# Recognition of a Marinobacter DUF1850 protein by a helical minibinder

The target was a DUF1850 domain-containing protein from Marinobacter, possibly a single domain of it. Its binding site combined strands, loops and a short helical stretch, and the binder was a 70-residue chain with three helices.

Target sequence: MPIRTGVGLAMLLWAVGPTATAGEDGQSWWVEVLSEQNTLLAQARLPESNEWCLLWNHSVQGFPVADCFRVTEGQLFLDSSHTPDFAAGLGYIEGRGRLESDQNHGYRIEDMNVPIAGNVLPLRVGSNAVRHRVQLGDDTLELSDIAAHRRVDLRITQKRSEGTQHP

Starting binder: NEGVEALRRAVKNMRRAMYERQDLDVEYFEEALERLEELYEDNEGRLSEDEQEYVERTIFMAKIYLEQLQ

The two are predicted to dock like this:
Amino acid sequence: MPIRTGVGLAMLLWAVGPTATAGEDGQSWWVEVLSEQNTLLAQARLPESNEWCLLWNHSVQGFPVADCFRVTEGQLFLDSSHTPDFAAGLGYIEGRGRLESDQNHGYRIEDMNVPIAGNVLPLRVGSNAVRHRVQLGDDTLELSDIAAHRRVDLRITQKRSEGTQHP
Amino acid sequence: NEGVEALRRAVKNMRRAMYERQDLDVEYFEEALERLEELYEDNEGRLSEDEQEYVERTIFMAKIYLEQLQ
Repeated sequence: MPIRTGVGLAMLLWAVGPTATAGEDGQSWWVEVLSEQNTLLAQARLPESNEWCLLWNHSVQGFPVADCFRVTEGQLFLDSSHTPDFAAGLGYIEGRGRLESDQNHGYRIEDMNVPIAGNVLPLRVGSNAVRHRVQLGDDTLELSDIAAHRRVDLRITQKRSEGTQHP
Repeated sequence: NEGVEALRRAVKNMRRAMYERQDLDVEYFEEALERLEELYEDNEGRLSEDEQEYVERTIFMAKIYLEQLQ
């Protein structure tokens, strides 16, 4: 039975579309920015790929550091890291990922598959010059604009869609 | 400053341990990480922002490395 009902009968006219079913499974992954007091400062929905990157500028290195993550089966994983300076970066952990280097593009560690405990990434947010930010596909969450010089937790969590669409 | 120099040595040693994959037991590594965190907490205000980020990143990866050892 279609739900909807604009036929002046009252009640639940909200199934307005004849067959509005977008997102009816109702689950999506989000990054939440939490203060040290667990106050939500900002949040954003992950792209459908469930991949995102943490980027920041390093004044010495000439291009941003990028750590990229993926949610797989409800667990947050660190998947890759790109740094301009091998010694300043993550350090290669033998058995975790594949190190690649390029004389003009720094060092990449790929396929790291490192689980992040509790799906929470602690972060000391840098100044606007450092510009810590979360890249979410084409969208960017500018952490230094909202929390420069503060410690935050980046929590990855699953949320239901707005209640009006997914009861 | 003696605390800052100790912190820098602790950071260097931690990265060497992780990068070179020395056969350290979990307890030894955990104690080294705890000491690094204490030195950083005591001295972070004396560091440039670039160095603060470098230490923060070292601690982050050390915690991940420790979890893998356990």

All structures and effects on binding described here came from computation, and none from experiment. Each variant was made from, and compared with, the working design, the best found up to that point. Mutated positions always belong to the binder.

## Helix 1 and the charged contacts

The first variant, R to W at position 15, was computed to be strongly unfavorable. Binder R15 had hydrogen-bonded to the backbone of target A87 and G89, and without it no reliable complex was predicted. A rigid indole probably could not reach that loop as the flexible arginine had.

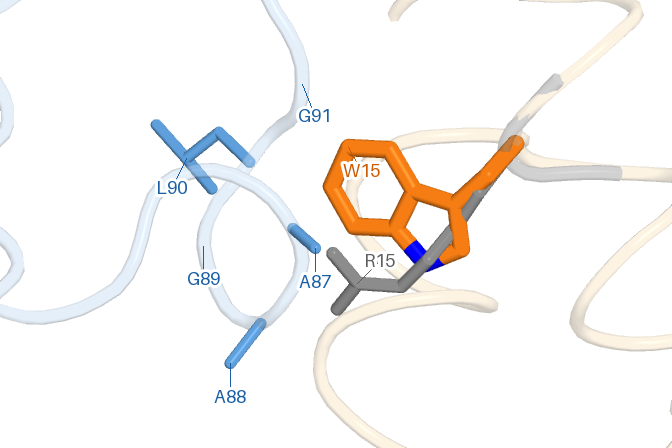
R to W at position 15, overlaid on the earlier pose near target A87 and G89, with the old side chain gray, the new one orange and target residues blue. These views use one predicted model apiece and draw its polar contacts as dashes; the text counts only contacts that most of the models share.

Combining Y to D at position 19, E to S at 44, E to R at 56 and R to H at 57 was also computed to be very unfavorable. No dependable pose emerged. The mutations removed an aromatic ring from target F86, both acids paired with target R151 and the arginine paired with target D67, so no single loss could be blamed.

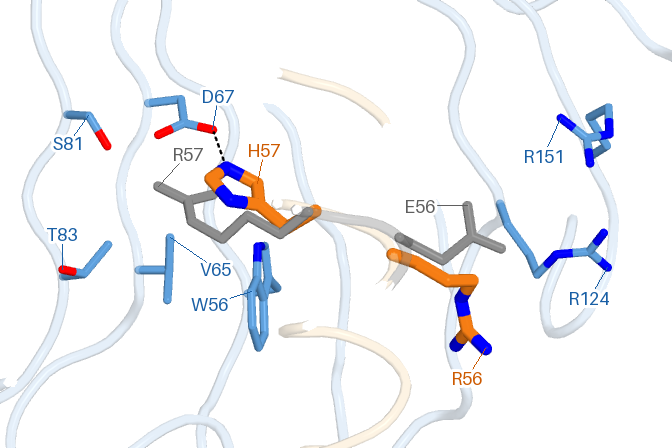
R to H at position 57 and E to R at 56, with target W56, D67, R124 and R151.

A large unfavorable effect was computed for R to N at position 21, E to R at 44, Q to F at 52 and E to G at 53. The binder's placement became uncertain. Position 44 now carried the same charge as its former partner, target R151, phenylalanine could not keep the hydrogen bond to target R124, and glycine may have weakened helix 3.

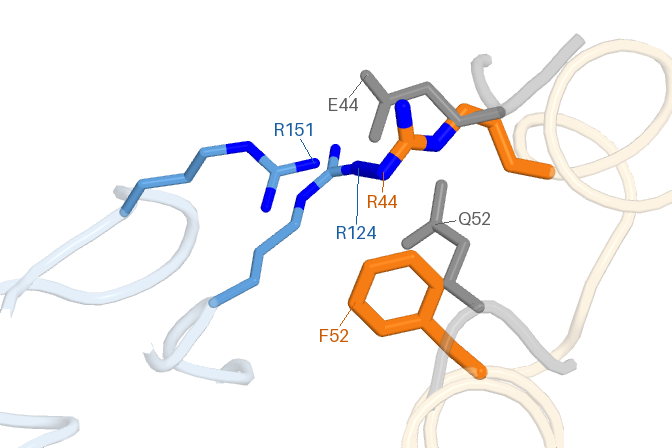
E to R at position 44 and Q to F at 52, with target R124 and R151.

## Along helix 3

E to Q at position 67 was computed to be strongly favorable and gave a new working design. The glutamate had only grazed target P115 and A117, whereas glutamine hydrogen-bonded to the P115 backbone. An amide can donate a hydrogen bond to a carbonyl and a carboxylate cannot, which probably explained the gain. Binder E53 also acquired hydrogen bonds to target W56 and H58.

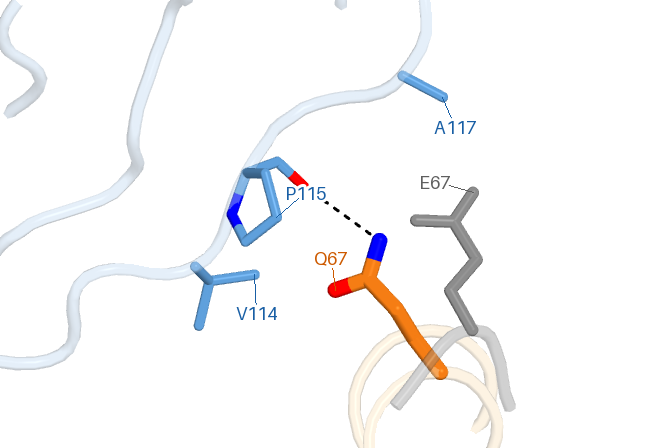
E to Q at position 67, with target V114, P115 and A117.

Together, R to K at position 21, E to L at 49, R to N at 57 and I to Y at 64 were computed to be highly unfavorable. The binder adopted a different pose. Position 57 traded its salt bridge with target D67 for a hydrogen bond to the target R124 backbone, while positions 21 and 49 lost their polar links to target E94 and S127.

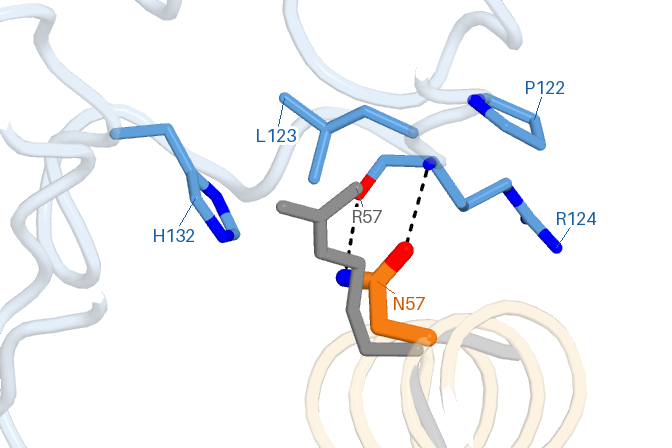
R to N at position 57, with the old binder overlaid on the new pose near target P122 and R124.

The variant with R to L at position 15, E to S at 53, F to I at 60 and I to M at 64 was computed to be markedly unfavorable. Binder F60 had rested on target L78, L90 and L121, but in the rearranged complex the smaller isoleucine lay against target P122. Losing that nonpolar fit may have mattered, as may the lost hydrogen bonds at position 53.

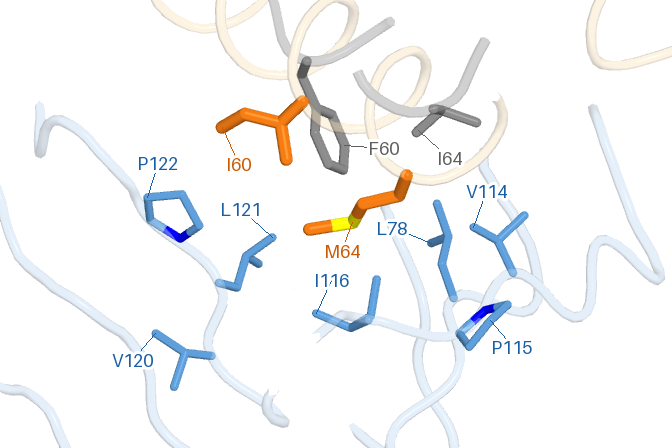
I to M at position 64 and F to I at 60, with target L78, V114, I116, L121 and P122.

On its own, R to V at position 57 was computed to be strongly unfavorable. The arginine had lain against target W56 and L90, paired with D67 and hydrogen-bonded to the A88 backbone. Valine gave no trustworthy pose, presumably because it offered neither the reach nor the charge.

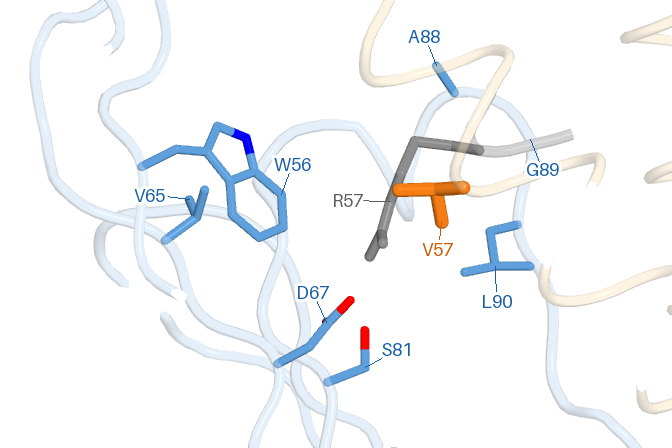
R to V at position 57, with target W56, D67, A88 and L90.

Another single mutation, E to I at position 49, had a large unfavorable computed effect. Glutamate had hydrogen-bonded to both the side chain and backbone of target S127, whereas isoleucine settled against target S59 and A129. The binder shifted, and although new polar contacts formed, its E44 and E53 lost partners. The S127 bonds seemed to help hold the helix in register.

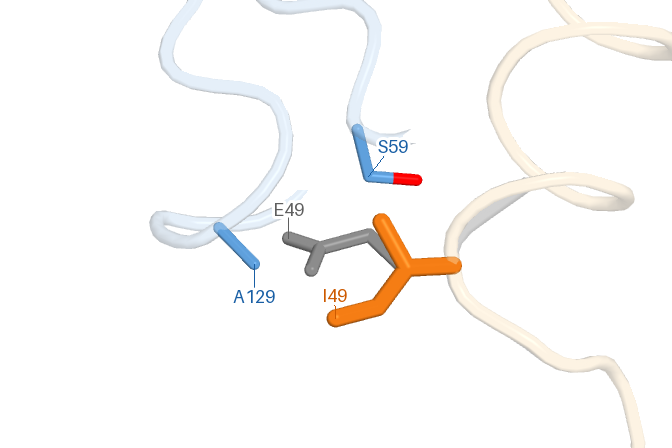
E to I at position 49, with the old binder overlaid on the new pose near target S59 and A129.

M to E at position 18, E to R at 44, R to M at 57 and Q to M at 68 were jointly computed to be very unfavorable. No convincing complex remained. Methionine kept much of arginine's length but could not pair with target D67, and the new binder R44 risked repulsion from target R124 and R151.

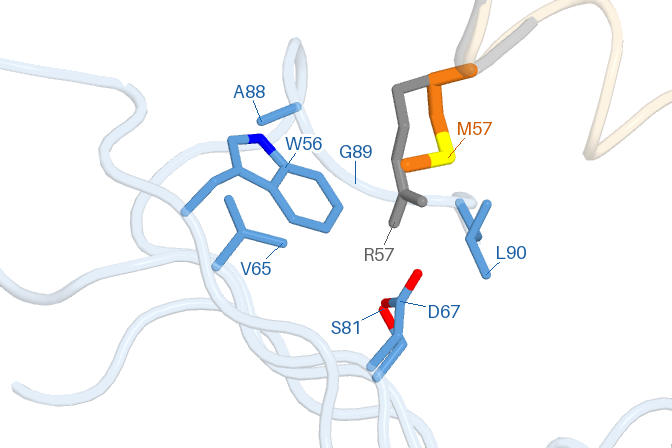
R to M at position 57, overlaid on the earlier pose near target W56, D67 and L90.

## Helix 2 and the neighboring face of helix 3

Removing a hydroxyl, by Y to F at position 40, was computed to be strongly unfavorable. Both rings merely brushed target R124 and R151, and binder R57 even gained a hydrogen bond to target S81. The contacts did not explain this result.

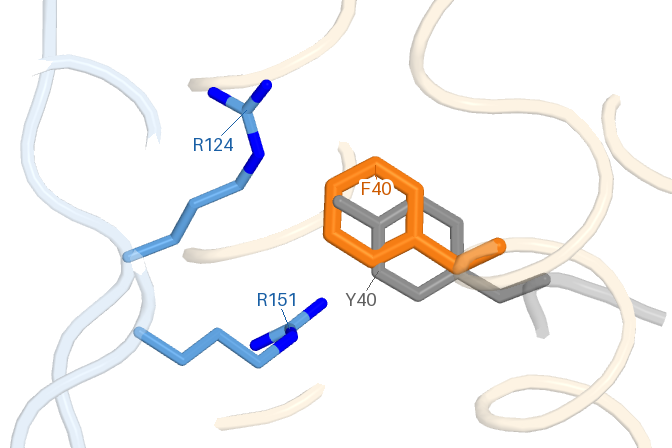
Y to F at position 40, with target R124 and R151.

The computed effect of Y to R at position 19, E to Y at 44, E to Q at 53 and F to H at 60 was sharply unfavorable. Position 44 lost its salt bridges to target R124 and R151, although binder E41 took them up. Position 53 exchanged hydrogen bonds with target W56 and H58 for one with H132. Histidine kept only target L121 of the leucines that F60 had covered, suggesting a poorer nonpolar fit.

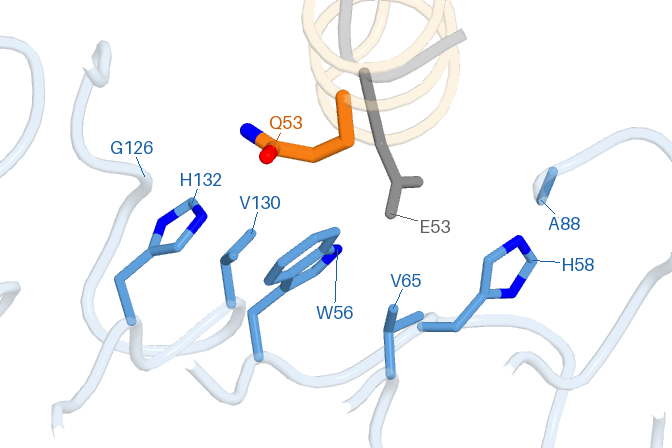
E to Q at position 53, with target W56, H58, V130 and H132.

A variant carrying R to N at position 15, Y to F at 40, E to D at 49 and E to H at 53 was computed to be highly unfavorable. The binder docked differently. Histidine touched target W56, R124 and V130, among others, but the shorter acid at 49 lost the bond to the target S127 backbone, and position 40 lost steady contact. A well-surrounded new side chain apparently could not make up for the other changes.

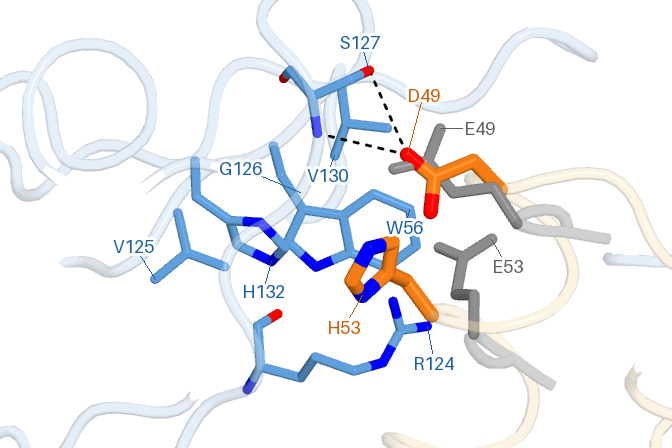
E to H at position 53 and E to D at 49, with target W56, R124, S127 and V130.

E to Y at position 41, E to D at 44, E to Q at 53 and M to W at 61 were computed to be favorable as a set, and all entered the working design. Methionine had touched target L90, while in a shifted pose tryptophan also reached S81, A88, G91 and M112. Binder D44 still paired with target R124, binder Q53 bonded to target W56, and binder Y41 made no steady contact. The broad indole plausibly helped, but its share was never isolated.

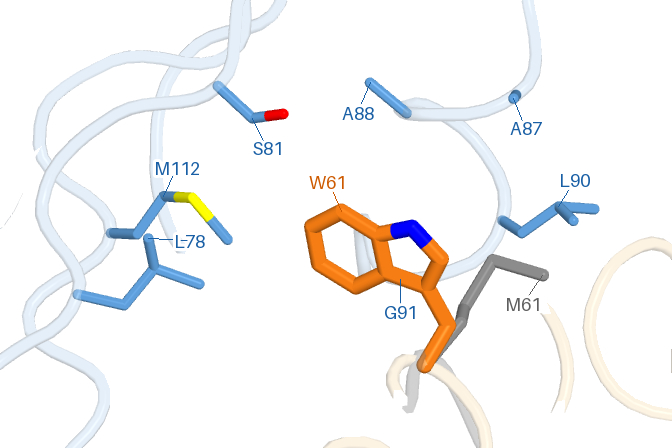
M to W at position 61, with target S81, A88, L90, G91 and M112.

## The rim of the interface

Next came G to E at position 45, E to D at 56, K to R at 63 and Q to E at 68, a combination computed to be favorable and carried forward. Binder E68 turned a packing contact with target R96 into a salt bridge, and binder R63 reached target P122. The acids at 45 and 56 only skimmed target R124, and position 56 gave up its pairing with target R151. The new contacts may have outweighed that loss.

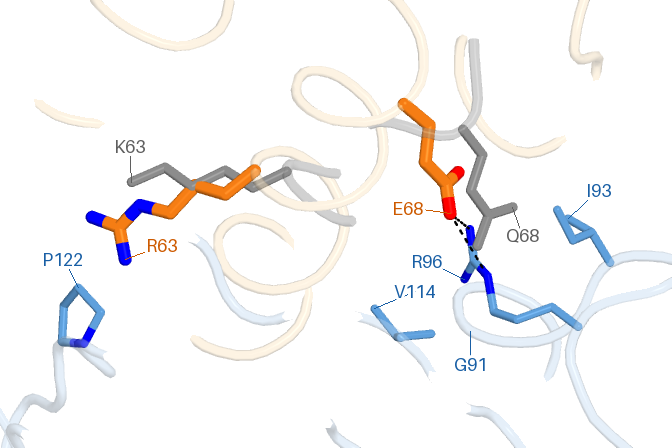
Q to E at position 68 and K to R at 63, with target R96 and P122.

D to Y at position 44 was computed to be unfavorable. By then the aspartate paired with both target R124 and R151, whereas tyrosine simply leaned on R124. Binder R15 and E49 also lost hydrogen bonds to the target backbone. Like the earlier variants at 44, this one suggested a preference for negative charge.

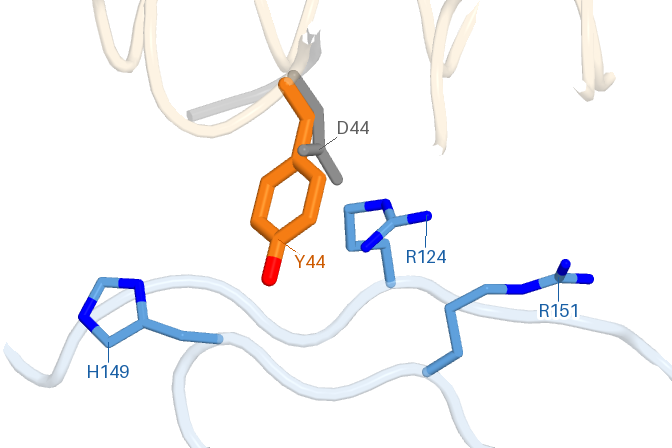
D to Y at position 44, with target R124, H149 and R151.

For R to E at position 15, Y to K at 19, R to V at 21 and E to R at 49, the computed effect was strongly unfavorable. The pose shifted and none of the first three positions held a steady contact, so the links to target F86, L90 and I93 made there were gone. Binder R49 bonded to the backbone of target N57 instead of S127. Either set of losses could have contributed.

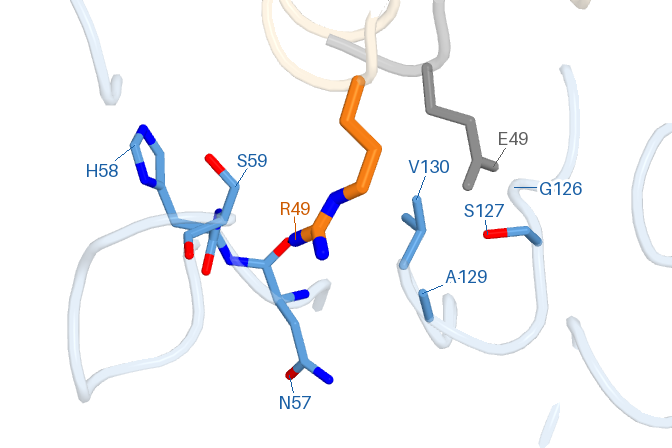
E to R at position 49, with target N57, S59, S127 and V130.

## The whole interface

The best design kept Y41, D44, E45, Q53, D56, W61, R63, Q67 and E68 from the three accepted variants. It was computed to be far more favorable than the start, with a confidently predicted interface.

Final binder: NEGVEALRRAVKNMRRAMYERQDLDVEYFEEALERLEELYYDNDERLSEDEQQYVDRTIFWARIYLQELQ

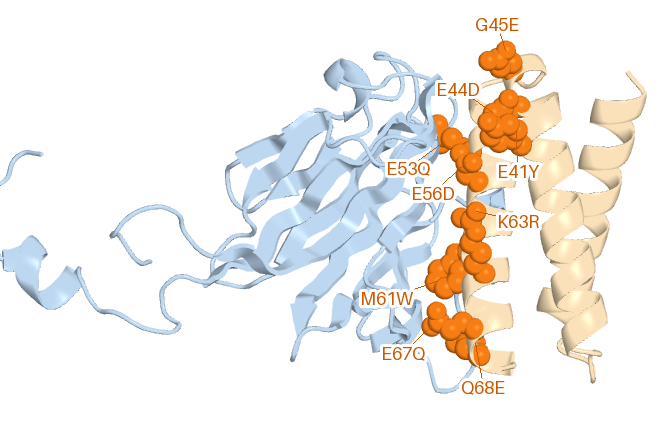
The final complex, with the target pale blue, the binder pale orange and side chains that differ from the start as orange spheres.

The predictions favored an interface carried mainly by helix 3. Single mutations supported an amide at 67 for the target P115 backbone, arginine at 57 for target W56 and D67, and glutamate at 49 for target S127. They also supported an acid at 44 facing target R124 and R151, arginine at 15 beside the target backbone around F86 to G89 and, for unclear reasons, tyrosine at 40.

Evidence from combined mutations, which was less direct, favored large nonpolar side chains in the center: binder F60 and W61 on target L78, L90, M112 and L121, with binder I64 on target V114. It also favored an acid at 68 opposite target R96. The predictions argued against putting positive charge at 44 or replacing the polar anchors at 15, 44, 49 and 57 with hydrophobic or aromatic groups.